Fitting a minibinder to a helical face of GpW

The site considered here, on the GpW protein from Alphaproteobacteria, mixes two kinds of chemistry. Its helices display leucine, isoleucine and alanine right beside several lysines. A binder has to cover the greasy side chains while leaving each lysine's charged tip with water or a polar partner.

Target sequence: MSISSIIQIGGEDVDINAPCDVVTALKKRLIAVASGSSELIIRMGGEEVTFSKANVTQLKSLIADYEGQCARANGKGRQGRSRRLRFI

Starting binder, 82 residues: SLKVVVTISRRFFSKFMRKLRELRRGRSGSITYHPDLENGTVIVTMPLEDYEDMQEALGDIIMEFNADVEELGLEIRIVEDQ

The binder meets the site with its second helix and the loop that follows. Every structure and binding outcome below is computed, and none is measured. Each mutant is built from, and compared with, the best design so far, called the template. Mutations are always in the binder.

1. Is the target predicted to be bound less tightly after E52Y, which replaces a helix glutamate that forms a salt bridge with the target's K28? Yes, much less tightly. The tyrosine rests against K28, but the binder shifts and its Q55 leaves the target's I31. An aromatic ring seems a poor substitute for the charge pair.

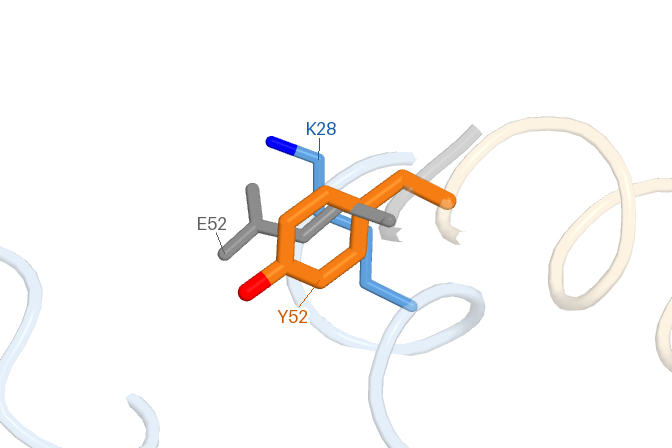
E52Y beside the target's K28, with the old side chain in gray, the new one in orange and target residues in blue. Only one of the repeated predictions is pictured each time, with dashes for its possible hydrogen bonds; some don't hold up in repeat predictions, and the text doesn't count them.

2. Loop residue N66 only grazes the target's K60, so does N66H cost any predicted binding? No, binding roughly holds, and the template stays. The histidine finds no lasting partner, while the binder's E70 picks up a salt bridge with the target's K53. Position 66 probably contributes little.

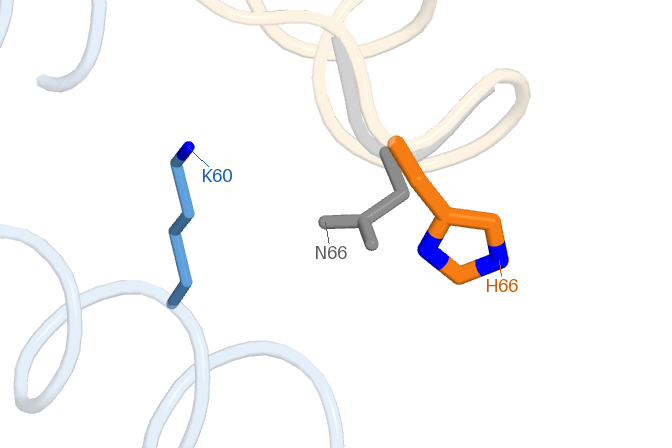
N66H and the target's K60.

3. Which way do M63V and L74M together move predicted affinity? M63, on the helix, spreads across the target's K27, L30, K60, I63 and A64, and loop residue L74 touches the target's I31. Affinity likely drops a long way. M74 still reaches I31, but of methionine's partners V63 keeps only the target's I63. Lost reach at 63 is the plausible cause, though neither mutation is tried alone.

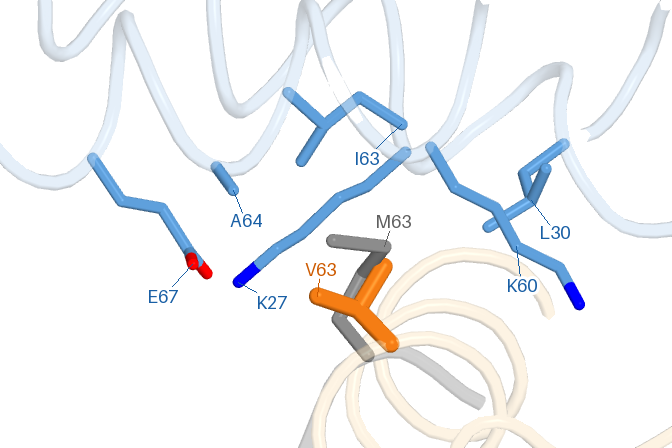
M63V among the target's K27, L30, K60, I63, A64 and E67.

4. Helix residues L58 and I62 both lie against the target's I31, and I62 also meets its L30. Should we expect looser binding after L58Y with I62M? Yes, far looser. Y58 stays on I31, and M62 keeps the old contacts while extending to the target's A34. The contacts do not explain the drop, and the pairing hides which mutation is responsible.

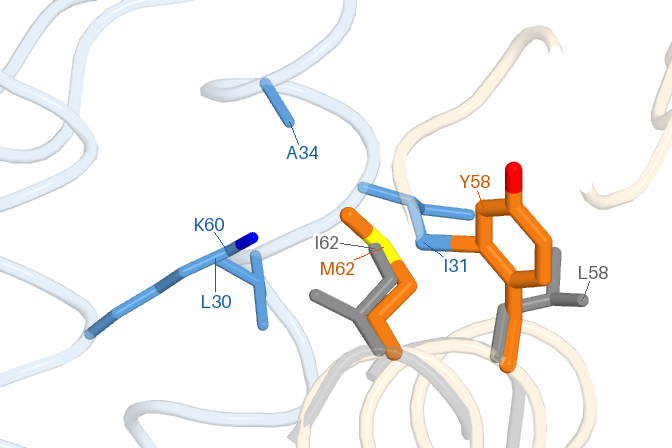
L58Y and I62M with the target's L30, I31, A34 and K60.

5. Is there a predicted price for L72P, at a loop leucine that just brushes the target's I31? Yes, a steep one. The mutant cannot be placed on the target with confidence. Proline restricts the backbone and lacks an amide hydrogen, so it may distort the loop that carries the binder's V69 and L74 to the surface.

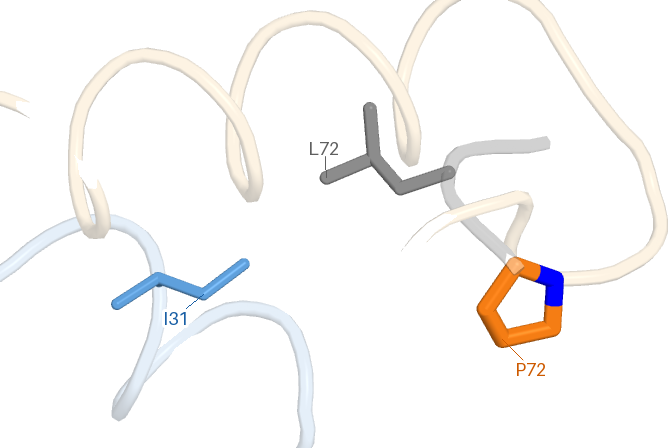
L72P laid onto the earlier design's pose, near the target's I31.

6. G59, in the helix, makes only glancing contact with the target's K27 and L30. Where does G59M send predicted affinity? Sharply downward, and no reliable binding arrangement emerges. Glycine lets a helix come very close to its partner, and a long methionine probably needs more room than this spot offers.

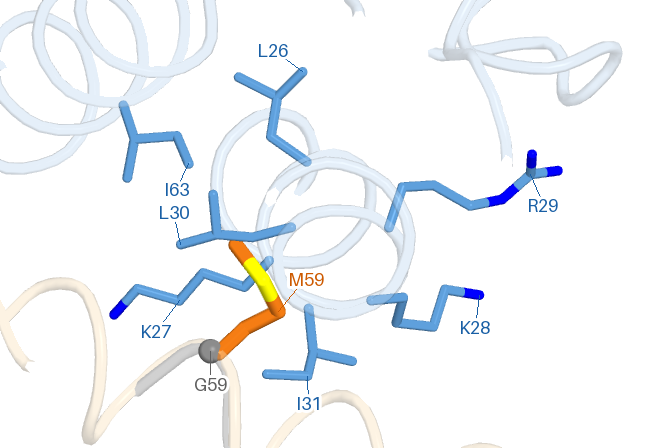
G59M laid onto the earlier design's pose, with target residues including K27, L30, I31 and I63.

7. Will modelled binding weaken if G59V is combined with Q55D, at a helix glutamine that leans on the target's I31? No, it stays about as tight, and the template is unchanged. V59 nestles against the target's K27, L30 and I31, while D55 hardly reaches the surface. The binder's E70 pairs with the target's K53, but E52 loses its salt bridge, and D60 and I62 give up some packing. Gains and losses may simply cancel.

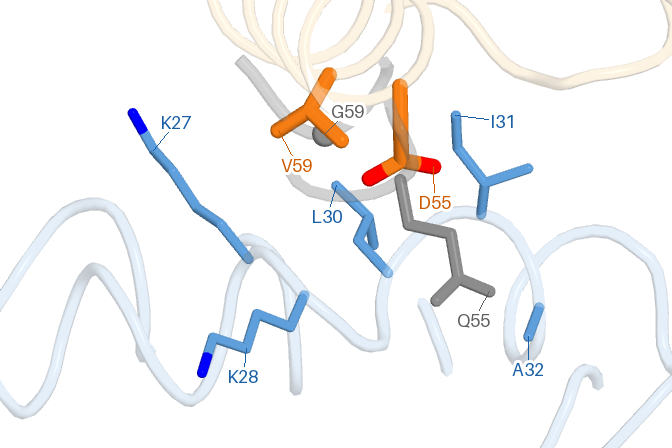
Q55D and G59V with the target's K27, K28, L30, I31 and A32.

8. Does L58I, which swaps the leucine on the target's I31 for its isomer, cost anything in predicted binding? Yes, a great deal. I58 still touches I31, but the binder moves and its M63 loses the target's K27. Isoleucine branches closer to the backbone, which may change how the helix seats.

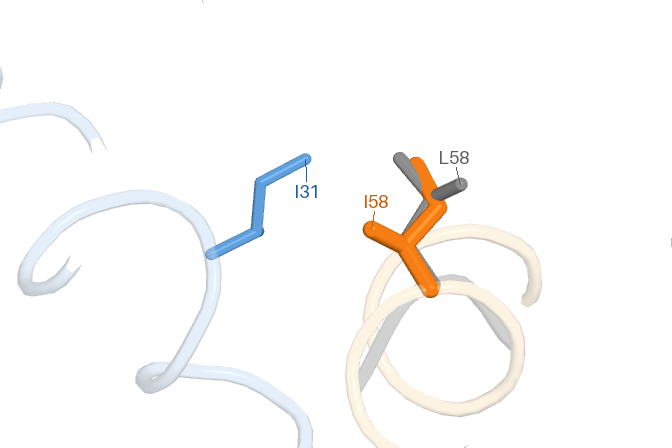
L58I against the target's I31.

9. Helix residue E56 hydrogen-bonds to the target's T24 and lies along T24 and K28. In which direction does E56D shift expected affinity? Far downward, with no trustworthy placement of the binder. The charge is unchanged, so the likelier problems are aspartate's shorter reach and its weaker preference for a helix.

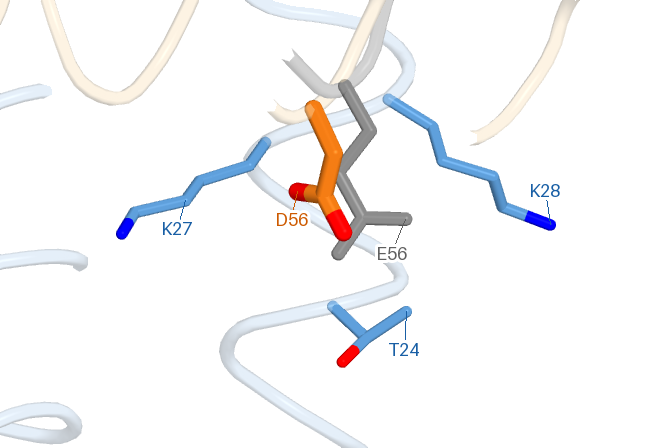
E56D with the target's T24, K27 and K28.

10. Is the predicted grip weaker after E52M and E56Q, which neutralize the glutamates facing the target's K28 and T24? Yes, much weaker. M52 touches K28 but cannot form a salt bridge, Q56 merely skims T24, K27 and K28, and the binder's M63 leaves K27. Both polar links disappear, and their shares of the loss cannot be separated.

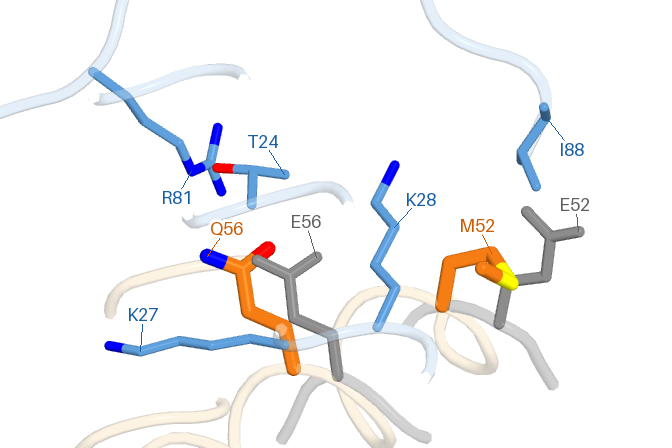
E52M and E56Q with target residues including T24, K27 and K28.

11. Do we give up predicted binding with E56N, at the glutamate that holds the target's T24? Yes, and the loss is large. N56 hydrogen-bonds to the backbone of the target's K28, and the binder's N66 bonds to the target's K60. However, the packing at 56 is gone, Q55 leaves the target's I31 and M63 leaves its K27. The new hydrogen bonds apparently cannot repay the lost nonpolar contact.

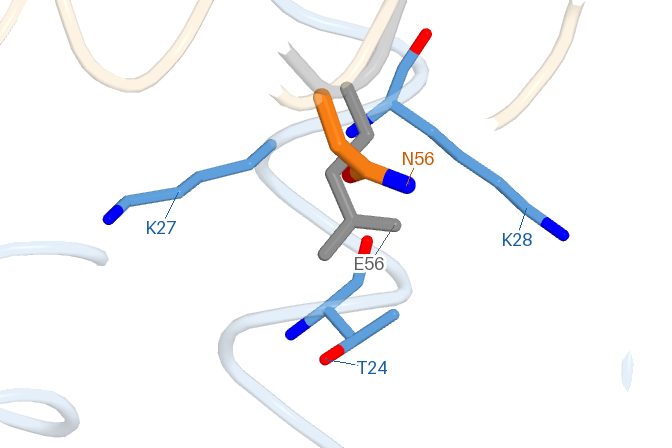
E56N with the target's T24, K27 and K28.

12. What does E56K, a charge reversal beside the target's T24 and K28, do to predicted affinity? It lowers it greatly. K56 touches T24 without the hydrogen bond and no longer meets K28, and the binder's Q55 loses the target's I31. A positive charge is probably unwelcome so near the target's K27 and K28.

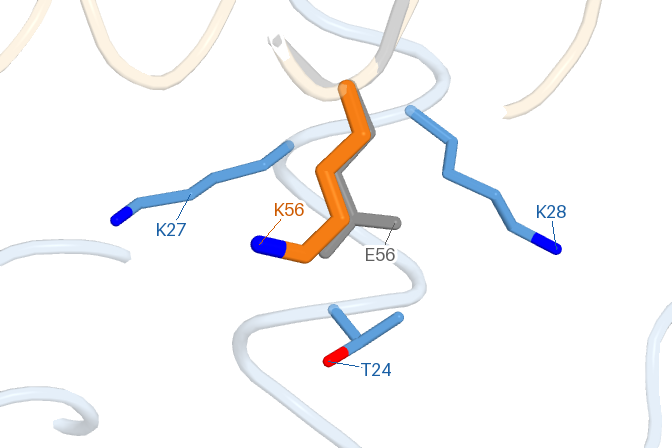
E56K with the target's T24, K27 and K28.

13. Will the target be held less tightly in the model after G59A, at the glycine that skirts its K27 and L30? No, more tightly, and this mutant becomes the template. A59 makes real contact with both residues. Neighbors adjust: the binder's Q55 and L74 leave the target's I31, M63 leaves K27, E52 and E56 gain packing on K28 and K27 respectively, and E70 pairs with K53. A methyl group likely fills a gap too small for methionine, and alanine also steadies a helix.

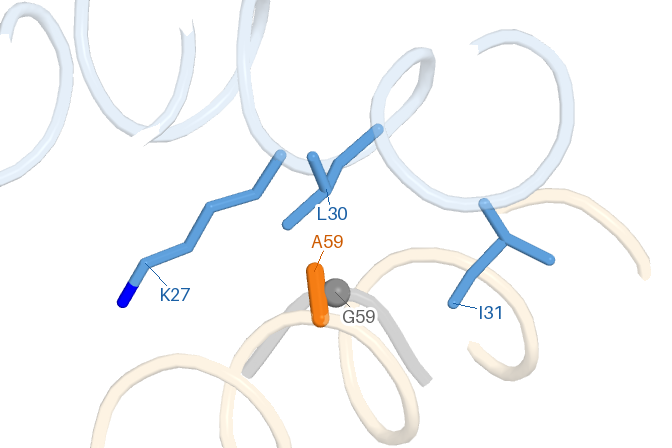
G59A with the target's K27, L30 and I31.

14. In this template, Q55 rests on the target's K28. Does Q55N cost predicted binding? Yes, heavily, and the mutant finds no convincing position on the target. The shorter amide may fail to support the contact in this setting, though without a dependable structure that is a guess.

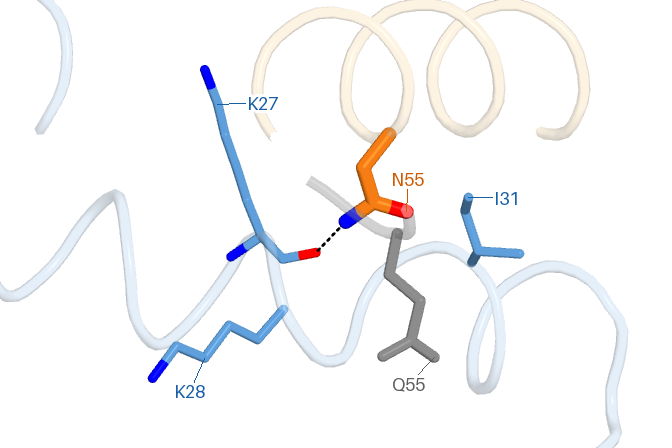
Q55N with the target's K27, K28 and I31.

15. E52 on the helix and E70 in the loop form salt bridges with the target's K28 and K53, respectively. Which way does predicted affinity go with E52R plus E70D? Steeply down. Neither new residue keeps a steady contact. Arginine would be expected to repel K28 and aspartate may fall short of K53, but the pair does not isolate either effect.

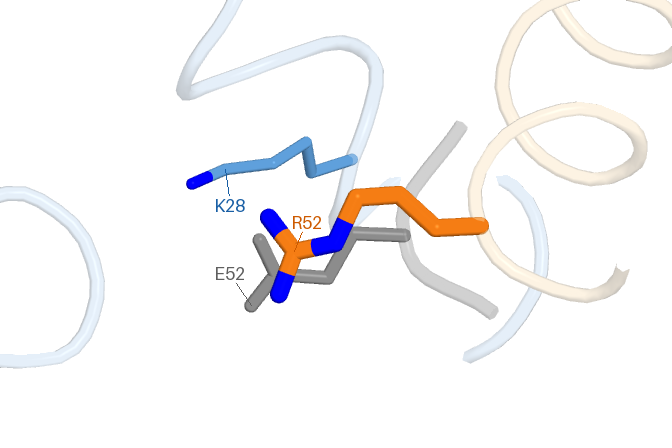
E52R and the target's K28.

16. E56 now lies against the target's T24 and K27, without its original hydrogen bond. Is binding predicted to loosen after E56I? No, it tightens, and the mutation joins G59A in the template. I56 sits against the target's K27 and K28. The binder's Q55 gains a hydrogen bond to the K28 backbone, V69 touches the target's S35, and L74 returns to its I31. Most of a lysine side chain is hydrocarbon, and isoleucine probably covers these stems better than the polar residues tried here, although those substitutions were made before A59 was present.

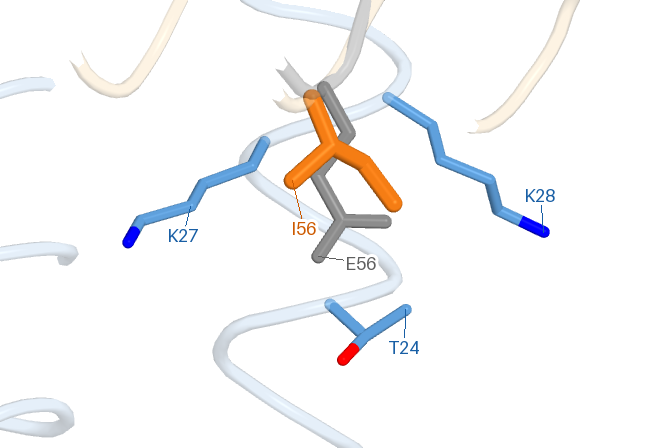
E56I with the target's T24, K27 and K28.

17. Does I56M, at the isoleucine lying on the target's K27 and K28, carry a cost in predicted binding? Yes, binding falls. M56 touches the same lysines and the binder's N66 bonds to the target's K60, but E52 loses K28 entirely and D60 loses its packing on K27. Being hydrophobic is apparently not enough, and isoleucine's compact shape may better preserve the neighboring contacts.

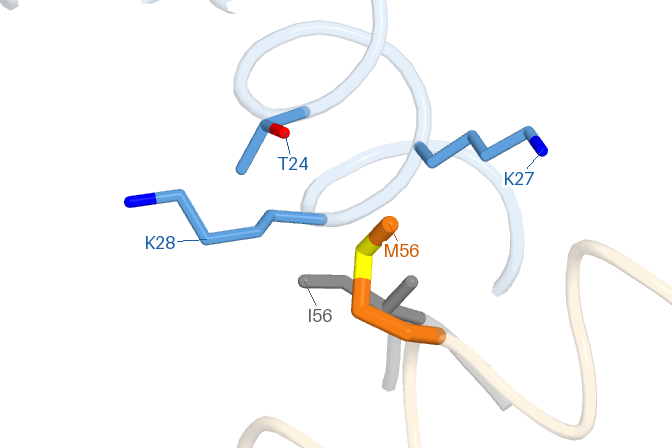
I56M with the target's T24, K27 and K28.

18. Q55 touches the target's K28 and bonds to its backbone, while I62 contacts the target's L30, I31 and K60. How do Q55N and I62M together shift predicted affinity? Upward, and both enter the template. N55 keeps touching K28 without the hydrogen bond, M62 adds the target's A34 to isoleucine's contacts, and E70 loses the target's K53. Wider hydrophobic coverage may help, but neither mutation can take sole credit. Each appeared earlier in a much poorer mutant, so context evidently matters.

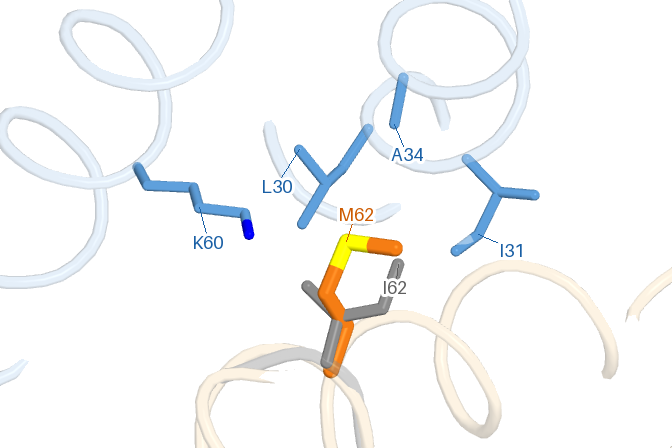
I62M with the target's L30, I31, A34 and K60.

19. M62 spans the target's L30, I31, A34 and K60, and M63 spans its L30, K60, I63 and A64. Will predicted binding be less tight after M62I with M63L? Yes, less tight. I62 retains only L30 and I31, and L63 only L30 and K60. The binder's E70 regains the target's K53, but the branched pair seems to cover too little of the patch that the methionines reached.

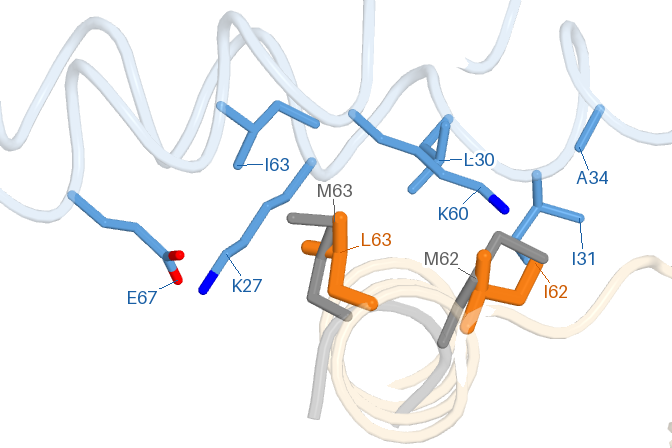
M62I and M63L with the target's K27, L30, I31, A34, K60, I63 and E67.

The best design overall is mutant 18, which carries Q55N, E56I, G59A and I62M. It is predicted to bind far better than the starting binder, with a confidently modelled interface.

Final binder: SLKVVVTISRRFFSKFMRKLRELRRGRSGSITYHPDLENGTVIVTMPLEDYEDMNIALADIMMEFNADVEELGLEIRIVEDQ

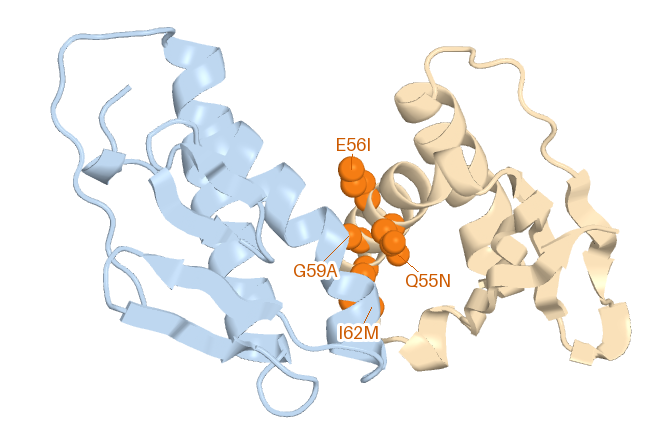
The whole final complex, with the target in pale blue, the binder in pale orange and side chains that differ from the start as orange spheres.

For this target, the predictions favor a closely fitted hydrophobic helix face with acids at its edge. At the center, they favor a small alanine at binder position 59, against the target's K27 and L30, and isoleucine at 56, across the stems of K27 and K28. Leucine at 58 covers the target's I31. Long, flexible methionines at 62 and 63 together reach the target's L30, I31, A34, K60, I63 and A64.

Around that core, the binder's E52 pairs with the target's K28, and every mutant that replaces it is predicted to bind much worse. D60 pairs with the target's K27, though it also sits near the like charge of the target's E67 and is never varied. Asparagine at 55 is favored only in the company of I56 and M62. In the loop, the backbone of A67 bonds to the target's K60, V69 covers A34 and S35, and L74 covers I31.

The predictions argue against a long side chain at 59, shorter ones at 63, proline at 72, short polar residues at 56, and positive charges facing the lysines. They also counsel care with conservative swaps, since even isoleucine for leucine at 58 brings a large predicted loss.